Mutating a minibinder against an HTH hxlR-type domain-containing protein

The target is an HTH hxlR-type domain-containing protein.

Target sequence: MKRASFEHMPCPAAQAMELIGDGWNLLILREAFYGASRFDQFAAHLGIASNTLSNRLKTLVDNGLFERRLYSTRPARHEYLLTAKGRDLRPVILTLMQWGRRHGAQAGRRVQLIDTRNGAPVEIALVDARSGEPIGPHHQIRRGADAVALPATA

Starting binder sequence: METLTYEDLVKYYKFLKKEGVEFSEEYDELAEKFLKAYDEVKKELEESGKEVDDDNLEELFGKIGDEFIDKLFDELEELLKEYEKKNQ

Predicted starting complex, target first:
Amino acid sequence: MKRASFEHMPCPAAQAMELIGDGWNLLILREAFYGASRFDQFAAHLGIASNTLSNRLKTLVDNGLFERRLYSTRPARHEYLLTAKGRDLRPVILTLMQWGRRHGAQAGRRVQLIDTRNGAPVEIALVDARSGEPIGPHHQIRRGADAVALPATA
Amino acid sequence: METLTYEDLVKYYKFLKKEGVEFSEEYDELAEKFLKAYDEVKKELEESGKEVDDDNLEELFGKIGDEFIDKLFDELEELLKEYEKKNQ
């Protein structure tokens, strides 16, 4: 069955979802931020079927989020490393985890972002990088001249 | 040989066994499990219309883990080198 494509939607979030794919891809990316790089590491950590994992790793490489790197020649074996584009997803993953920690199941509260220098928990905030101002009601999404018009609804 | 494929492992293990080379009992157990998995993987690839090549084999064997694969190839390579020296 073919997965729905967001490629032509004029929404940057939809475009990001097209590159990221589905929930397995986000969990694979999360594992890469924990240091996983080899197929067996991803498989063991996620409990994901081999065919599913293979297809997802291929998608992540094709979309430029991973690069496939040879680490053995007997036989040839590859690991999957975050690219610069993939590493740019780190704030997205961390913010998603913070949201999930606040609103998700109690078991998820065992995982938290800490500052390793002092062991203290970290709370993520979004700011305007130019001004340092926290993102608030005055920061609004607007469509540009190139956006596909969407019907206004009441 | 500087590079060994999954197909090379199967080929040379069978060859050395036929030539009377003895592997450890532990290795023979691992190798026979691998041979069975190799046949199943080949069948799966053929049924899906994919080539039986190293990239596709790597994809399907990827969850086995490096320690298992290294053990299979290291002992085989040692015994193959010994066999080649003996039969120069």

All structures and outcomes here come from computed predictions, and none from measured binding.

What does E44N do to the starting design? The binder's Glu44 lies in helix 2, and it has no contacts to report because the starting design cannot be placed reliably on the target.

Prediction: This design is expected to be a weaker binder. Its placement is still uncertain, so contacts cannot explain the cost of the shorter, neutral side chain. The starting design remains the running best.

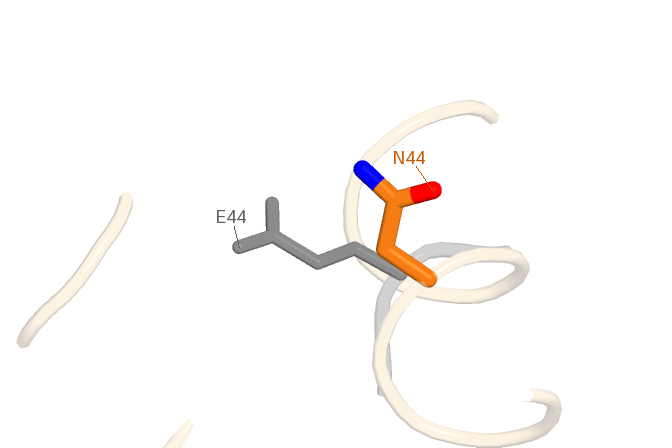
E44N with the old binder laid onto the new pose, the old side chain gray and the new one orange; target residues, blue in close-ups, are too distant to be drawn here. These views use one predicted model apiece and draw its polar contacts as dashes; the text counts only contacts that most of the models share.

How does E59Y+D66Y fare? It swaps two acidic binder residues, Glu59 in helix 3 and Asp66 in helix 4, for tyrosines. Neither has a defined partner in the starting design.

Prediction: Predicted affinity is lower. The added aromatic rings do not give the binder a definite position, which leaves the reason open, and both mutations are dropped.

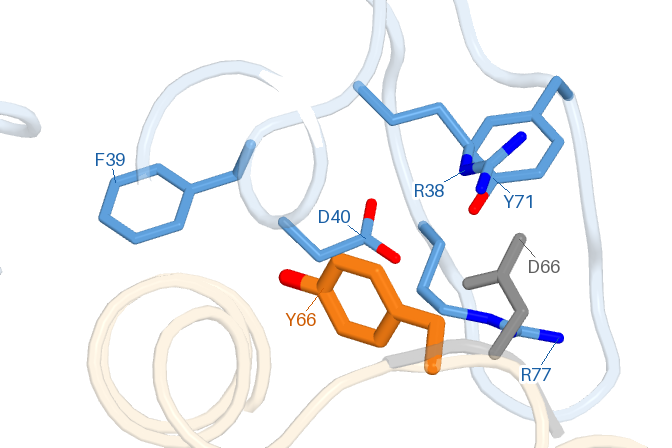
D66Y beside the target's Arg38, Phe39, Asp40, Tyr71 and Arg77.

What about T3H? Thr3 sits in the loop at the binder's N terminus, again without contacts that can be trusted.

Prediction: Expected binding is about the same. With histidine here, it is still unclear how the binder meets the target, and the starting design stays.

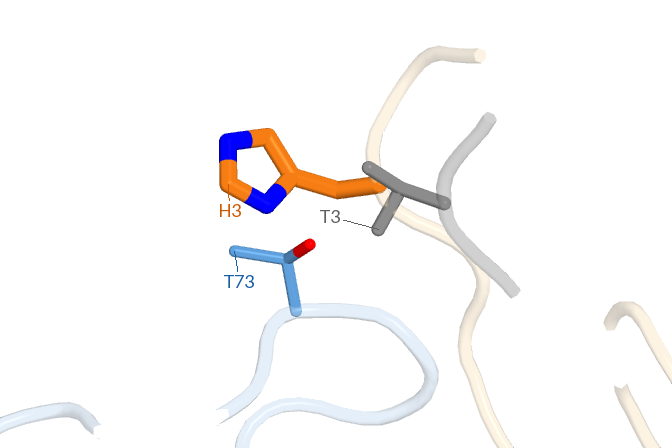
T3H near the target's Thr3.

What happens with F61N? The binder's Phe61, a large hydrophobic residue in helix 3 with no assignable partner, becomes a small polar one.

Prediction: A large predicted gain makes this the running best. The binder now takes a defined position, with Asn61 resting against the target's Phe39. The phenylalanine may have been too bulky to let helix 3 settle on this surface, though that is an inference with no reliable earlier structure to compare. F61N is carried forward.

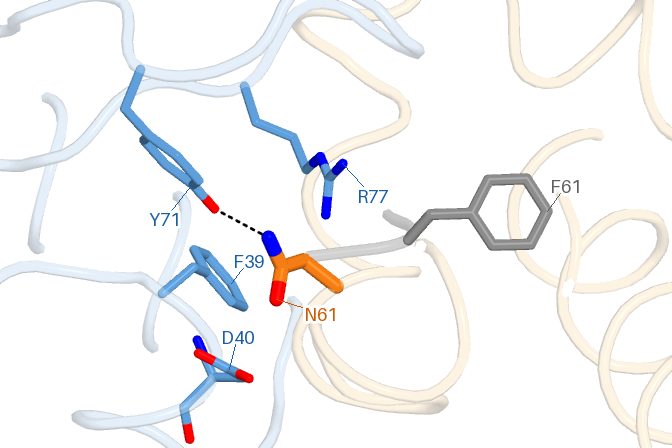
F61N among the target's Phe39, Asp40, Tyr71 and Arg77.

What follows from K50D+F73D? The binder's Lys50, in a loop, lies close to the similarly charged Lys58 of the target. Phe73, in binder helix 4, lies against the target's Arg74 and Pro75.

Prediction: Predicted affinity is far lower, and the binder no longer has a dependable position. An aromatic ring suits a proline ring and the long side chain of arginine, and aspartate offers little of that surface. This could outweigh any relief of charge repulsion at position 50, but the design does not separate the two mutations.

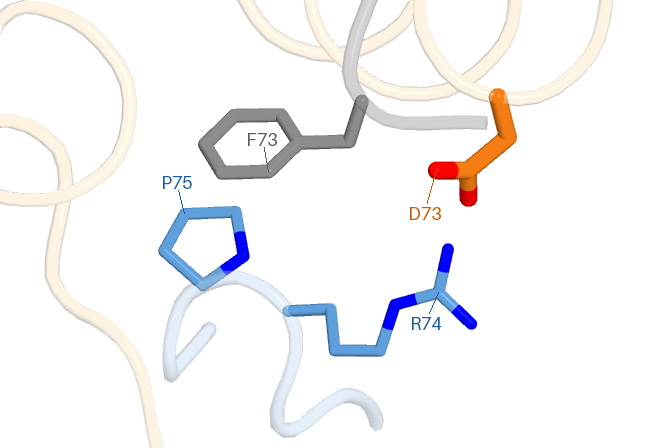
F73D by the target's Arg74 and Pro75, with the variant laid onto the earlier design's pose.

How does the binder respond to G65K? Its Gly65, in the loop between helices 3 and 4, only grazes the target's Asp40.

Prediction: This design is expected to be a stronger binder, and the running best now carries F61N+G65K. Lys65 also makes only slight contact with Asp40, but the binder's Asn61 now reaches that residue, and Glu59 gains a backbone hydrogen bond to the target's Ser50. Replacing a flexible glycine may steady the loop, and a positive charge near Asp40 may help as well.

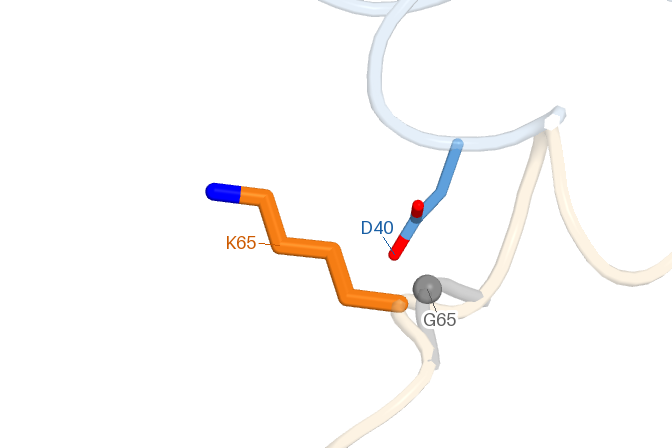
G65K near the target's Asp40.

What is the effect of Y6M? Tyr6, in binder helix 1, rests on the target's Pro75.

Prediction: The result is a predicted loss. Met6 still touches Pro75, and the binder's Glu59 even picks up a contact with the target's Ser54, so the contacts give no clear explanation. A flat ring may simply fit the proline better than a flexible chain does.

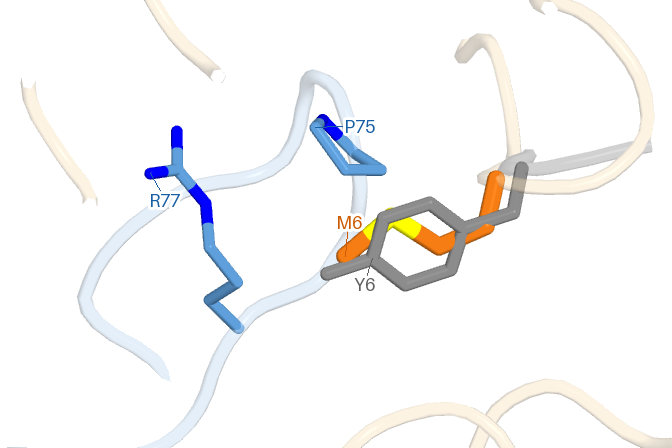
Y6M with the target's Pro75 and Arg77.

Where does N56E+I69W lead? The binder's Asn56, in helix 3, hydrogen bonds to the target's Lys58, while Ile69, in helix 4, leans on the target's Arg77.

Prediction: Predicted affinity is lower. Locally both changes look reasonable: Glu56 forms a salt bridge with Lys58, and Trp69 covers the target's Pro75 as well as Arg77. Elsewhere, the binder's Asp66 gains packing against the target's Arg38, but both Asp66 and Asn61 lose their packing against the target's Asp40, and the backbone bond to the target's Ser50 disappears. The new contacts seem to come at the expense of the wider fit, with no way to tell which mutation is responsible.

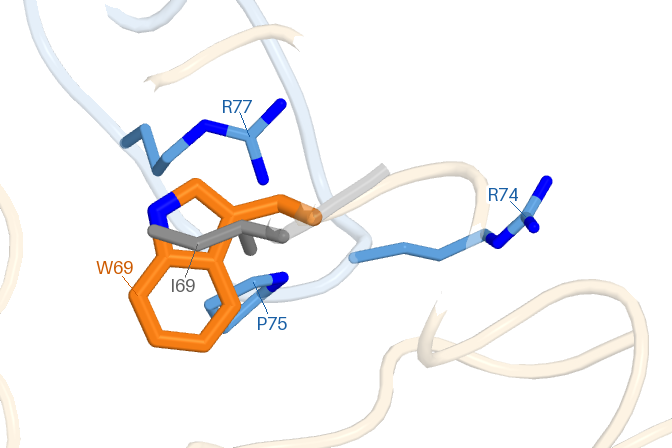
I69W alongside the target's Arg74, Pro75 and Arg77.

What does E2L+D66N change? Glu2, in the binder's N-terminal loop, brushes the target's Thr73 and Arg74. The binder's Asp66 forms salt bridges with the target's Arg38 and Arg77, and both touches and hydrogen bonds to its Tyr71. It also sits against the target's Asp40, making a backbone hydrogen bond despite their shared charge.

Prediction: A weaker binder is expected. Leu2 finds no lasting contact, and the backbone bond between the binder's Leu4 and the target's Thr73 is lost. Asn66 hydrogen bonds to Asp40, Tyr71 and Arg77, but a neutral amide cannot form salt bridges. Pairing with the arginines is probably worth the repulsion from Asp40, although E2L may share in the loss.

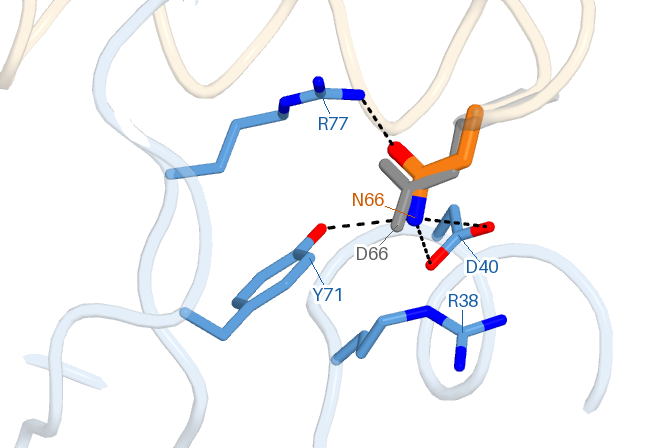
D66N among the target's Arg38, Asp40, Tyr71 and Arg77.

How does E59L+N61T, in helix 3, compare with the running best? The binder's Glu59 lies against the target's Ser50 and Asn51, with a backbone bond to Ser50. Asn61 contacts the target's Phe39 and Asp40.

Prediction: The predicted loss is large. Leu59 now meets Phe39 and Ser50, while Thr61 touches the target's Arg77 instead of the former partners. The binder's Lys50 gains a hydrogen bond to Asn51, but its Glu58 leaves Phe39, and its Leu4 and Asp66 lose their backbone bonds to the target. Together the mutations appear to disturb how the binder sits, well beyond their own positions.

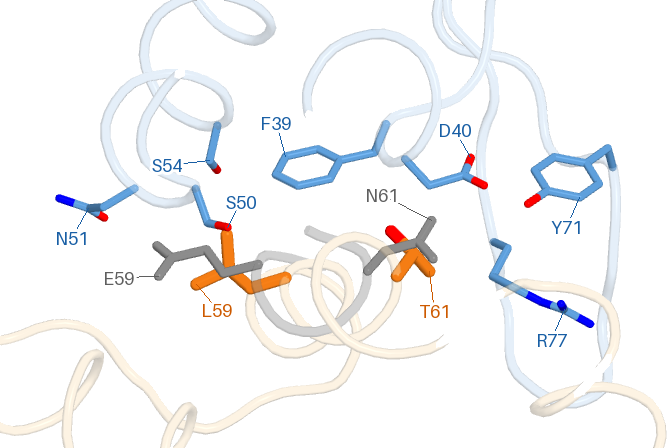
E59L+N61T with target residues including Phe39, Asp40, Ser50, Asn51 and Arg77.

What comes of D66W+I69E, in helix 4? The binder's Asp66 bridges the target's Arg38 and Arg77 while touching Asp40 and Tyr71, and the binder's Ile69 lies along that same Arg77.

Prediction: This design is expected to be a much weaker binder, and it cannot be positioned with confidence. Tryptophan probably fits poorly in a charged site occupied by a small acid, and a glutamate about one helical turn away does not rescue the pair. Losing the isoleucine may also contribute.

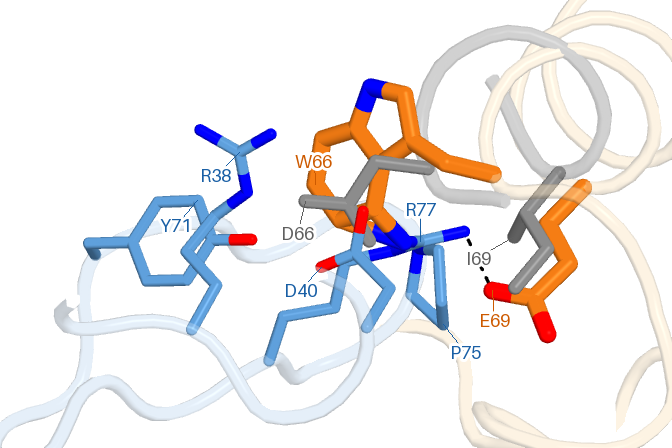
D66W+I69E with the target's Arg38, Asp40, Tyr71, Pro75 and Arg77.

What does K50G do? In the running best, the binder's loop residue Lys50 hydrogen bonds to the target's Asn55.

Prediction: Predicted affinity is much lower. Gly50 holds no consistent contact, and the binder shifts. Its Leu4 gains a backbone bond with the target's Ala76, and its Tyr6 and Asn61 reach the target's Arg77. Meanwhile Asn61 leaves the target's Phe39, and Glu59 loses its bond to the target's Ser50 and its contact with Asn51. The missing lysine side chain, a looser loop or both could account for the shift.

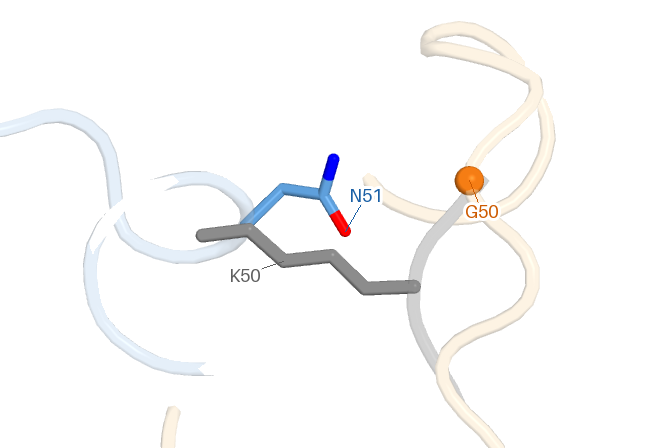
K50G near the target's Asn51, with the old binder laid onto the new pose.

What happens with E59P? Proline replaces the helix 3 glutamate that touches the target's Ser50 and Asn51 and makes a backbone bond to Ser50.

Prediction: Predicted affinity is essentially unchanged, so the running best stays. Pro59 keeps both the bond and the packing at Ser50 but gives up Asn51. This suggests that the glutamate's charge is dispensable and that this spot in the helix tolerates proline.

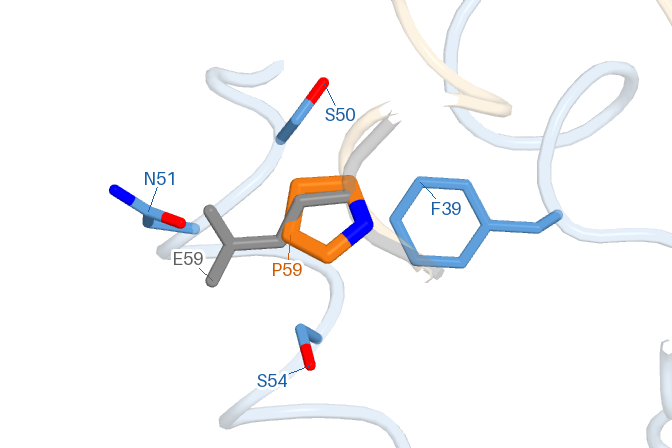
E59P with the target's Phe39, Ser50, Asn51 and Ser54.

How does E59F+K63G fare? The binder's Glu59 contacts the target's Ser50 and Asn51, and Lys63, one turn further along helix 3, only just reaches Ser50.

Prediction: There is a large predicted loss, and the binder's position becomes uncertain. Phenylalanine might crowd the surface around Ser50, and glycine tends to destabilize helices. Either is plausible, but there are no reliable contacts to decide between them.

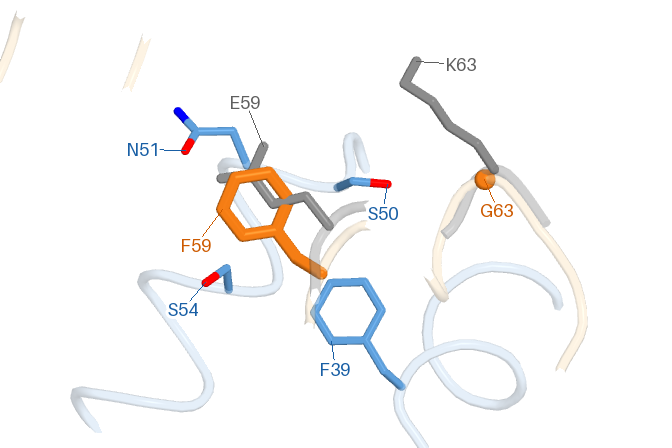
E59F+K63G with the target's Phe39, Ser50, Asn51 and Ser54.

What about D55P? Asp55, early in binder helix 3, forms a salt bridge with the target's Arg68.

Prediction: A far weaker binder is expected. Pro55 makes no sustained contact with the target. The lost charge pair is the simplest explanation, though proline's constraint on the backbone could also matter.

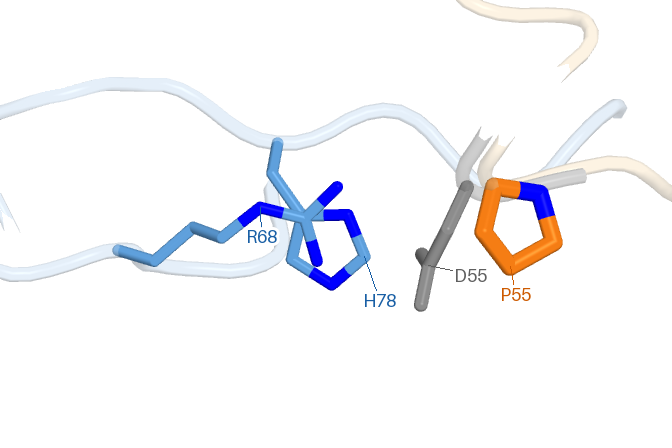
D55P near the target's Arg68 and His78.

What is the effect of L4E? Leu4, in the binder's N-terminal loop, shares a backbone-to-backbone hydrogen bond with the target's Thr73.

Prediction: Expected binding stays about level, and the mutation is not kept. Glu4 loses the bond and only skims the target loop from Thr73 to Ala76. That bond therefore seems to contribute little by itself.

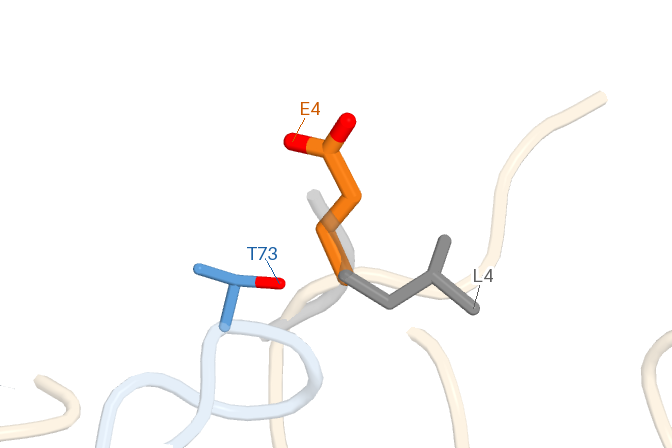
L4E beside the target's Thr73.

What does E59P+K63E do? In the running best, Glu59 lies against the target's Ser50 and Asn51, with a backbone bond to Ser50, and Lys63 makes only glancing contact with that serine.

Prediction: Predicted affinity is higher, and this design becomes the running best. Pro59 retains the backbone bond and packing at Ser50, and Glu63 adds a hydrogen bond to the same residue. Because E59P alone made little difference, the gain points to K63E, at least with proline present. A carboxylate is a good partner for a serine, which is a likely reason.

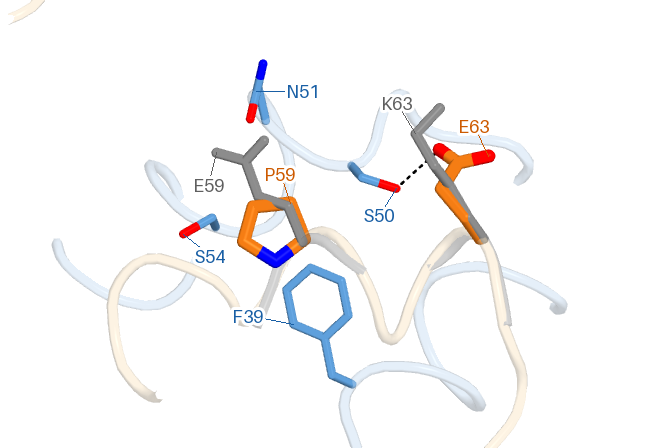
E59P+K63E with the target's Phe39, Ser50, Asn51 and Ser54.

The best design overall carries E59P+F61N+K63E+G65K. It is expected to be a far stronger binder than the starting design, and its interface is predicted with confidence.

Final binder sequence: METLTYEDLVKYYKFLKKEGVEFSEEYDELAEKFLKAYDEVKKELEESGKEVDDDNLEPLNGEIKDEFIDKLFDELEELLKEYEKKNQ

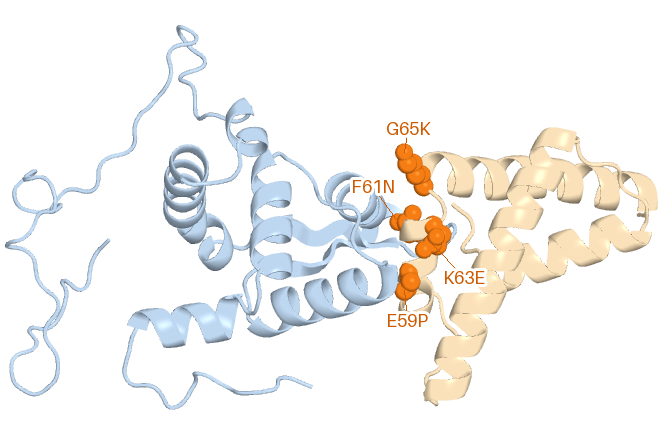
The whole final complex, with the target pale blue, the binder pale orange and the side chains that differ from the start as orange spheres.

Against this target, the predictions favor acidic side chains on binder helices 3 and 4, placed to meet the target's arginines. The binder's Asp55 and Glu58 pair with Arg68, Asp66 with Arg38 and Arg77, Asp70 with Arg77, and Asp74 and Glu77 with Arg74. Every design that replaces Asp55 or Asp66 has lower predicted affinity, although Asp66 is never changed alone. The case for the other acids rests on the modelled structure.

Around these charges, the predictions favor aromatic rings at binder positions 6 and 73 against the target's Pro75, and a moderately sized hydrophobic residue at 69 against its Arg77. Of these positions, only 6 is tested by itself. The largest predicted gain comes from a small, polar asparagine at 61, next to the target's Phe39 and Asp40. Lysine is preferred to glycine at 65. Facing the target's Ser50, either glutamate or proline serves at 59, and glutamate at 63 supplies a hydrogen bond alongside the proline.

The predictions argue against phenylalanine at 61, proline at 55, glycine at 50 and methionine at 6. They also disfavor asparagine in place of the binder's Glu44, which hydrogen bonds to the target's Asn51 in the final complex. With less certainty, since the mutations come in pairs, they disfavor bulky hydrophobic replacements at 59, 66 and 69, and glycine at 63. Several designs gain a local contact and still lose predicted affinity, so a new contact is most promising when it preserves the fit against the target's Phe39, Asp40 and Ser50 and keeps its arginines paired.